The target was restriction endonuclease subunit S from Gammaproteobacteria, possibly a single domain of it.

Target sequence: MSSEWRVTKIEEIAAPFSTALATGPFGSAISSKYFVDSGVPVIRGSNLSADASTRLIDADLVFVSQEKASEFQRSVARRGDLVFTCWGTINQVGLIDGRSKFESYIVSNKQMKLTVDPVKADHRFIYYVFSGPVKQSEILDNGIGSSVPGFNLGQLRQHEVLLPPLEEQKRIADLLEFS

Starting minibinder: NKEELMEAIESLIKFLEMYFGPQGKFVKIVKKSKDVSDLLKALDEILSKMSSKDRFKKYEKIIKKAEKYLKELKKQ

This is the structural model for those sequences.
């Protein structure tokens, strides 16, 4: 049974709202002076892994108040969202899922989030695409070999992935999931 | 429901070729596999590096039923 796997840009599968693809707040808007003992957790580079077996590192979390997080709702990532590092270890990708300690997180200024349109793509499948050695090498090569190092939102929007039809994505993801 | 399982396995193999690359370790292992059992052992080993070990054990009965389909990949 041949199914057509199509070259698809990430912007084509993002949910149909402006904050489906967003970076963390610019500058020092979420800096250590705003950290509190409890509240909305912050995803930083130390909370992401390059290891495909680790979706999110829920250790050593820092928090901001609900009030502070509400100022930057566009940078809040929720269960089902992917998170990427823009600077530093740019091959990191995370997934907030049912095993995550919290329902929502705010991403730091060195991270960006993606909310996948569930009608167009399976978010678990997209996570597995980005967690693989080929895709990670692709992102690393673009960051190292480019005149603008890093992995920014514009590059993510234009990044191409090879996607089967949605039902096939779901079947593959089901086989890869632990239950 | 054998047909659904065989489509899923075929899709998984295609995904793993993309995931590891056409010149990668997965392609070499598939070409060396003697039968479906050998292929499934190799897939279990590879997938354990991606996630928890033994992910395929819960599907073992269904995967063995798909054995006939995968034998055509190895026919000479």
């Amino acid at each position: 049974m041949s199914s057509e796997w199509r070259v698809t840009k990430i912007e084509e599968i993002a949910a149909p709202f402006s904050t489906a693809l967003a970076t963390g707040p610019f500058g020092s808007a979420i800096s250590s002076k705003y950290f509190v003992d409890s509240g909305v957790p912050v995803i930083r580079g130390s909370n992401l892994s390059a290891d495909a077996s680790t979706r999110l590192i829920d250790a050593d979390l820092v928090f901001v108040s609900q009030e502070k997080a509400s100022e930057f709702q566009r940078s809040v990532a929720r269960r089902g969202d992917l998170v990427f590092t823009c600077w530093g270890t740019i091959n990191q990708v995370g997934l907030i899922d049912g095993r995550s300690k919290f329902e929502s997180y705010i991403v730091s200024n060195k991270q960006m989030k993606l909310t996948v349109d569930p009608v167009k793509a399976d978010h678990r499948f997209i996570y597995y695409v980005f967690s693989g050695p080929v895709k990670q090498s692709e992102i690393l090569d673009n960051g190292i070999g480019s005149s603008v190092p890093g992995f920014n939102l514009g590059q993510l929007r234009q990044h191409e992935v090879l996607l089967p039809p949605l039902e096939e994505q779901k079947r593959i993801a089901d086989l890869l999931e632990f239950s | 429901n054998k047909e659904e399982l065989m489509e899923a396995i075929e899709s998984l193999i295609k995904f793993l070729e993309m995931y590891f690359g056409p010149q990668g370790k997965f392609v070499k292992i598939v070409k060396k596999s003697k039968d479906v059992s050998d292929l499934l052992k190799a897939l279990d080993e590879i997938l354990s590096k991606m996630s928890s070990k033994d992910r395929f054990k819960k599907y073992e009965k269904i995967i063995k039923k798909a054995e006939k389909y995968l034998k055509e990949l190895k026919k000479q």

All structures and binding outcomes here were computed, not measured.

The first mutant, Leu12Arg/Gly21Thr, was predicted to be highly detrimental to binding. Leu12, in the binder's first helix, had rested on target Leu175 and Leu176, while Gly21, in a loop, grazed target Val134. The mutant could not be placed reliably. A charge against two leucines was a plausible cause, but neither edit was tested alone.

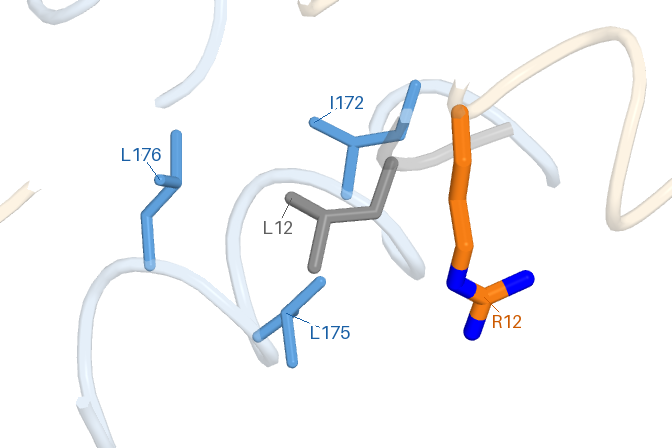
Leu12Arg near target Ile172, Leu175 and Leu176, with the old side chain gray, the new one orange and target residues blue. Only one of the repeated predictions is pictured each time, with dashes for its possible hydrogen bonds; the text goes by what most predictions agree on, which may be fewer bonds.

With Leu12Ala/Tyr19Trp introduced, the computed verdict was impairment. Tyr19, also in helix 1, had lain against target Tyr128, Ser131, Gly132 and Pro133, and no dependable binding arrangement emerged after the edits. Alanine may have left a gap beside the target's leucines, or tryptophan may have been too bulky.

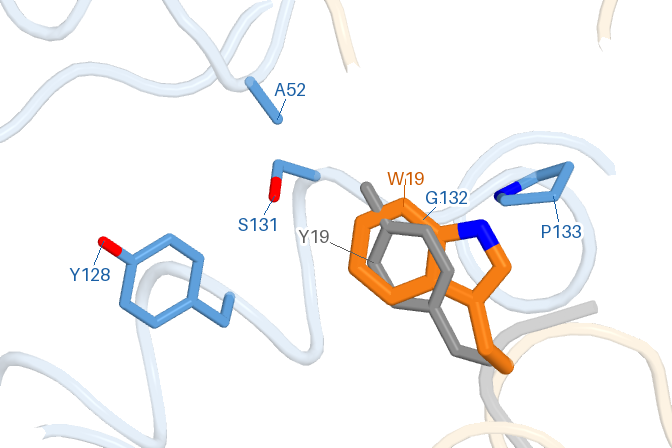
Tyr19Trp beside target Tyr128, Ser131, Gly132 and Pro133.

Applied alone, Tyr19Arg was predicted to harm binding. The binder's placement again became uncertain. A flexible, charged chain was probably a poor substitute for a tyrosine ring lying against the target's glycine and proline.

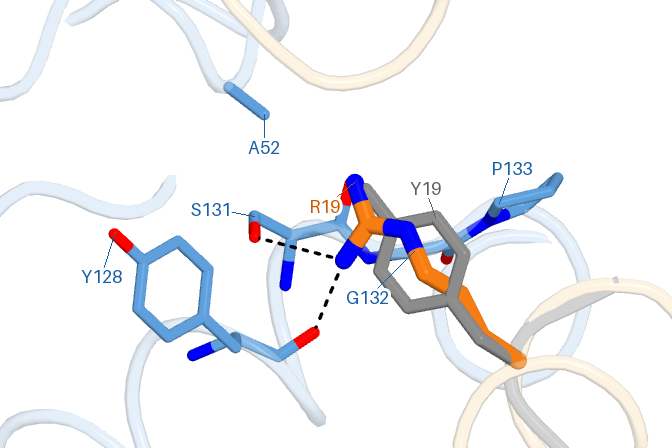
Tyr19Arg with target Tyr128, Ser131, Gly132 and Pro133.

After Phe15Tyr, modelled binding moved downward relative to the incumbent, the best design so far. Phe15 had reached from helix 1 into a hydrophobic cluster of target Trp5, Phe125, Tyr128, Val129, Ile172 and Leu176. One added hydroxyl left no trustworthy pose, suggesting that this site lacked room or a hydrogen-bond partner for it.

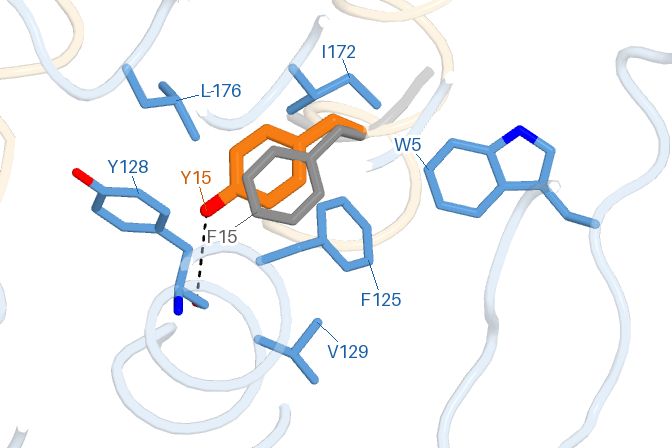
Phe15Tyr among target Trp5, Phe125, Tyr128, Val129, Ile172 and Leu176.

As for Ser52Val/Tyr59Trp, the binder was expected to bind about as well as before. Its position 52, in helix 3, made no lasting contact either way. Position 59, in helix 4, traded a glancing touch on target Leu175 for one on Phe178, so the larger ring found little to grip. Small gains and losses elsewhere apparently balanced.

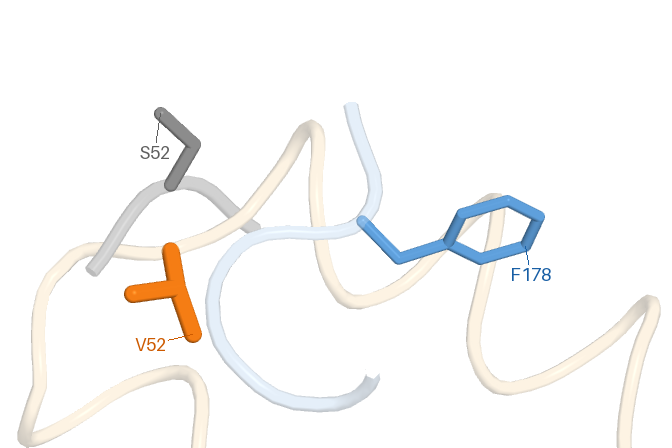
Ser52Val, shown with target Phe178.

Leu47Phe was likely neutral for binding. Leu47, in helix 3, had only brushed target Leu176, and phenylalanine made no persistent contact. Binder Arg55 also lost its packing on that leucine, with no evident cost.

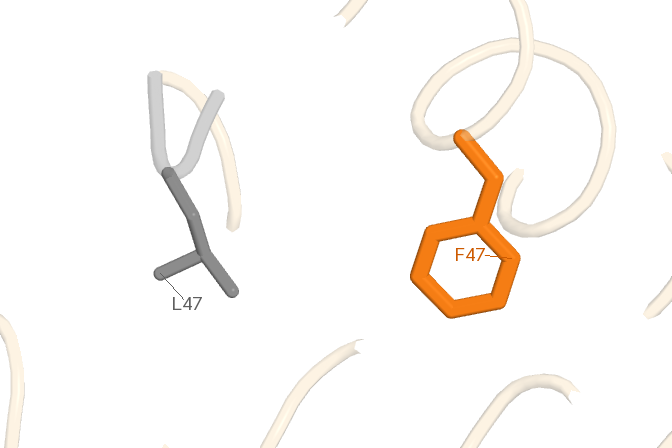
Leu47Phe, with the old binder laid onto the new pose and no target residue close enough to draw.

For Glu7Phe, the predicted verdict was no change. The glutamate in helix 1 had no consistent partner, whereas the ring lay against target Met1, Ser2, Glu168 and Arg171. This largely polar surface may have offered little reward for a hydrophobic group. The starting design remained the incumbent.

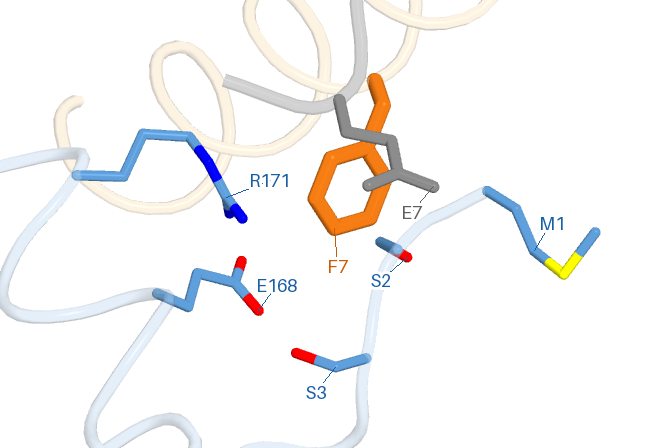
Glu7Phe near target Met1, Ser2, Glu168 and Arg171.

Lys28His/Ile62Thr was predicted to be strongly beneficial, and both edits were carried forward. Position 28, in helix 2, stayed clear of the target. In helix 4, Ile62 had made no stable contact, but Thr62 settled against target Leu176 as the binder shifted. Binder Tyr59 gained target Ala52 and Pro133, and binder Tyr69 reached Leu175. Meanwhile, binder Leu12 left both target leucines and Tyr19 left Ser131. The smaller threonine may have let helix 4 engage, although the two edits were never separated.

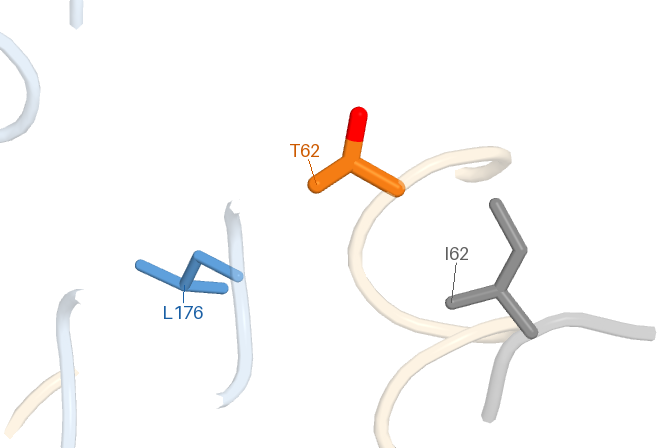
Ile62Thr beside target Leu176, with the old binder laid onto the new pose.

Following Met18His, computed binding fell below the new incumbent's. Met18, in helix 1, had nestled against target Trp5 and Val129, while histidine touched Leu162 instead. Binder Tyr19 abandoned target Tyr128, Gly132 and Pro133 for Val129, Lys135 and a hydrogen bond to the backbone of Leu162. That new bond apparently did not repay the loss of methionine's pliable, nonpolar fit.

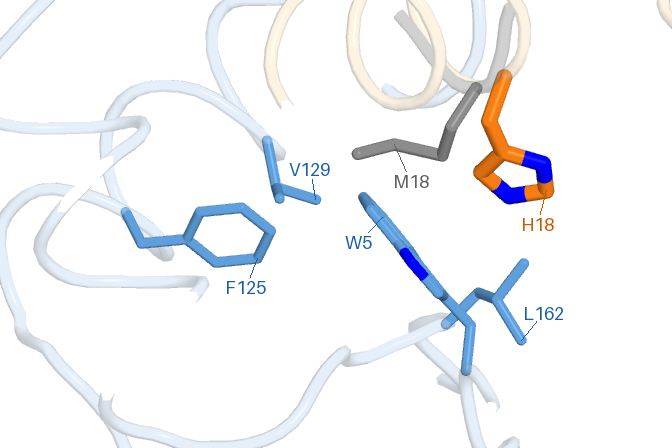
Met18His with target Trp5, Phe125, Val129 and Leu162.

Phe20Thr/Tyr59Lys left the binder with much poorer predicted binding. Phe20, in helix 1, had leaned on target Pro133, and Tyr59 had covered Ala52, Gly132 and Pro133. No convincing pose survived. Aromatic rings pack well against proline, and removing two together probably undid that support, though their separate contributions were unknown.

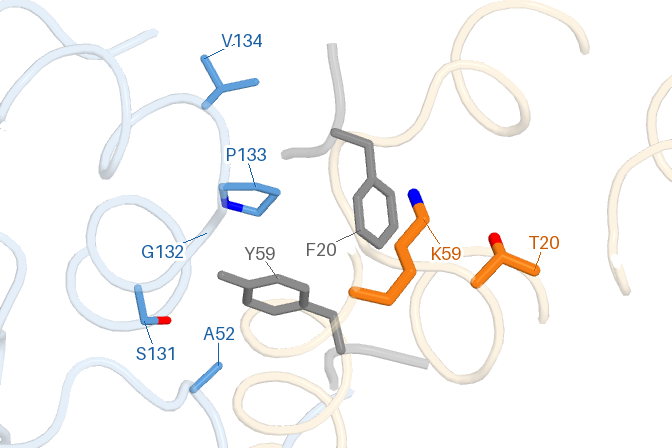
Tyr59Lys and Phe20Thr near target Ala52, Gly132 and Pro133, with the mutant laid onto the earlier design's pose.

Met18Asn was likely very detrimental relative to the incumbent. Like histidine, asparagine exchanged target Trp5 and Val129 for Leu162, and binder Tyr19 made the same swap of partners. This time the whole binder also moved. Together, the two mutants suggested that position 18 needed a long, hydrophobic side chain, with a short amide the poorer substitute.

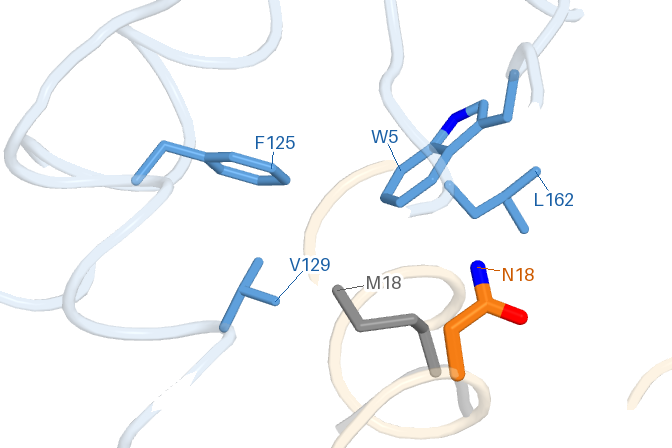
Met18Asn with target Trp5, Phe125, Val129 and Leu162.

With Asp54Gly introduced, the computed verdict was a large improvement, and this mutant became the incumbent. Neither residue at this binder loop position held on to the target. The gains came in helix 4, where Thr62 packed against target Tyr128, Lys65 hydrogen-bonded to it, and Glu72 met target Phe178. Binder Tyr19 gave up its contact with Tyr128. Glycine permits backbone angles that other residues resist, so it may have eased the seating of the following helix, but the contacts alone did not establish this.

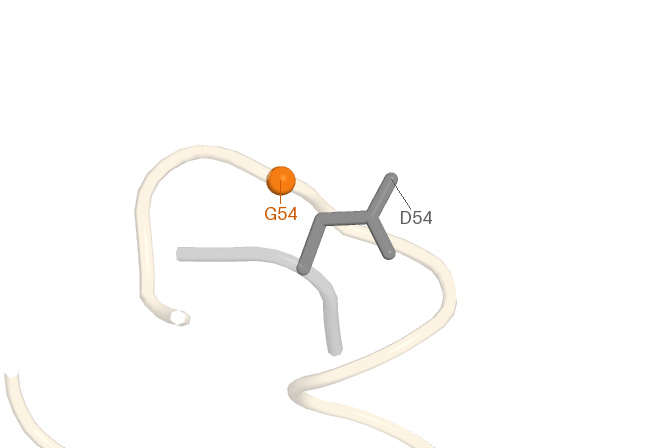
Asp54Gly, with no target residue close enough to draw.

Applied to this binder, Tyr59Phe was predicted to be severely detrimental. Tyrosine had spanned target Ala52, Gly132, Pro133 and Gln136, whereas phenylalanine lay on Tyr128 and Leu176 in a shifted pose. Binder Met18, Lys61 and Thr62 lost target Val129, Ser53 and Tyr128, respectively, and new contacts from binder Leu12 and Phe56 did not compensate. The hydroxyl may have favored the ring's partly polar site, although no hydrogen bond from it was identified.

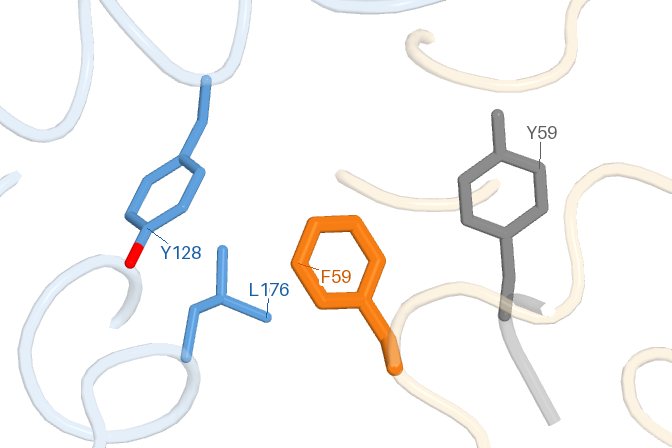
Tyr59Phe near target Tyr128 and Leu176, with the old binder laid onto the new pose.

After Phe56Tyr/Lys58Arg, modelled binding moved neither up nor down. Either ring at loop position 56 merely skimmed target Pro133. In helix 4, Lys58 had lain against target Asp51, while arginine met Ala50 and formed a backbone-to-backbone hydrogen bond with Ala52. Binder Lys65 lost its bond to target Tyr128, perhaps making it an even trade.

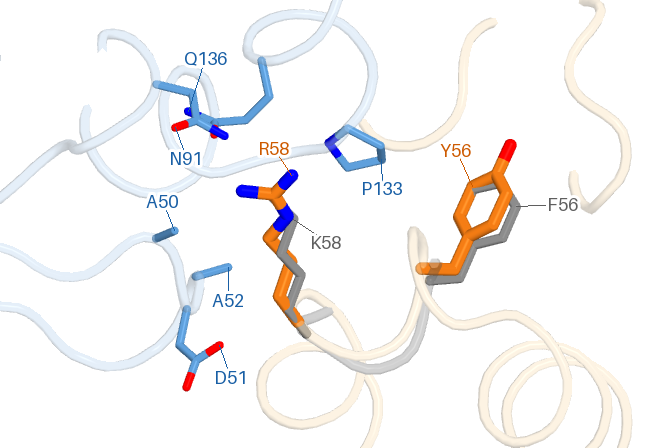
Lys58Arg and Phe56Tyr with target Ala50, Asp51, Ala52 and Pro133.

As for Lys14Ala, the binder was expected to bind much as before. Lys14, in helix 1, had touched target Ser2 and Trp5, and alanine kept only Trp5. Binder Ser11 also lost its packing on target Glu168. The lysine's length and charge therefore seemed dispensable.

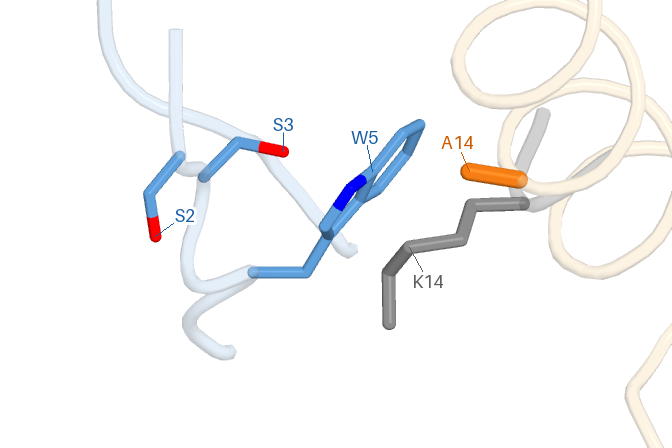
Lys14Ala beside target Ser2, Ser3 and Trp5.

Arg55Gln/Tyr59Phe was likely far worse for binding than the incumbent. The binder's loop position 55 had no regular partner before or after. Phe59 again moved from target Ala52, Gly132, Pro133 and Gln136 to Tyr128 and Leu176, and binder Met18, Lys61 and Thr62 lost the same contacts as with Tyr59Phe alone. That edit was probably sufficient to explain the drop, and the glutamine brought no rescue.

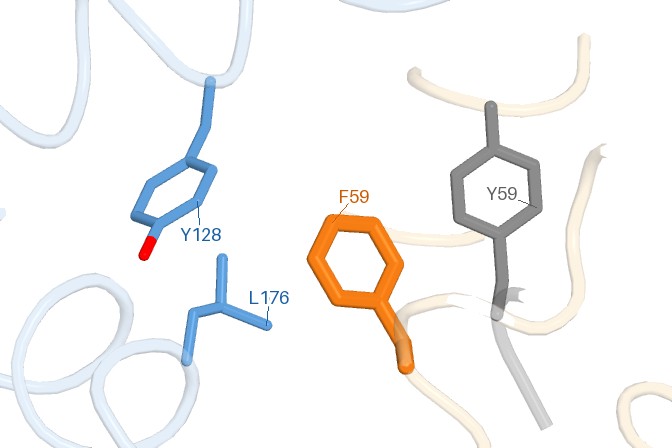
Tyr59Phe in the paired mutant near target Tyr128 and Leu176, with the old binder laid onto the new pose.

The best design overall carried Lys28His/Asp54Gly/Ile62Thr. It had a confidently modelled interface and far better predicted binding than the starting design.

Final sequence: NKEELMEAIESLIKFLEMYFGPQGKFVHIVKKSKDVSDLLKALDEILSKMSSKGRFKKYEKTIKKAEKYLKELKKQ

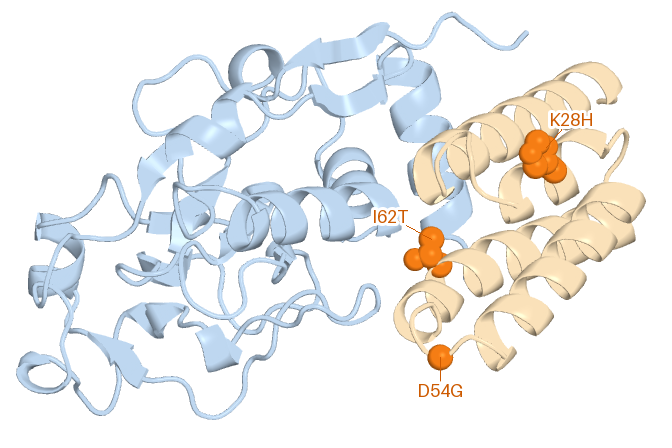
The whole final complex, with the target pale blue, the binder pale orange and side chains that differ from the start as orange spheres.

The predictions favored a binder that engaged this target with both helix 1 and helix 4. In helix 1, they favored phenylalanine at 15 against target Phe125, Tyr128, Ile172 and Leu176, and methionine at 18 against Trp5, Val129 and Leu162. Tyr19 and Phe20 supplied rings for target Pro133, while Ser11 hydrogen-bonded to target Glu168.

In helix 4, they favored tyrosine at 59 across target Ala52, Gly132, Pro133 and Gln136, and glycine at 54 in the preceding loop. A small threonine at 62, introduced with His28, lay on target Tyr128 and Leu176. Binder Lys65 hydrogen-bonded to Tyr128, and Tyr69 covered target Leu175 and Phe178.

The predictions argued against adding a hydroxyl at binder position 15, placing polar residues at 18 or arginine at 19, and removing the hydroxyl at 59 once helix 4 was engaged. Extra aromatic bulk at peripheral positions 7 and 47 brought no predicted benefit.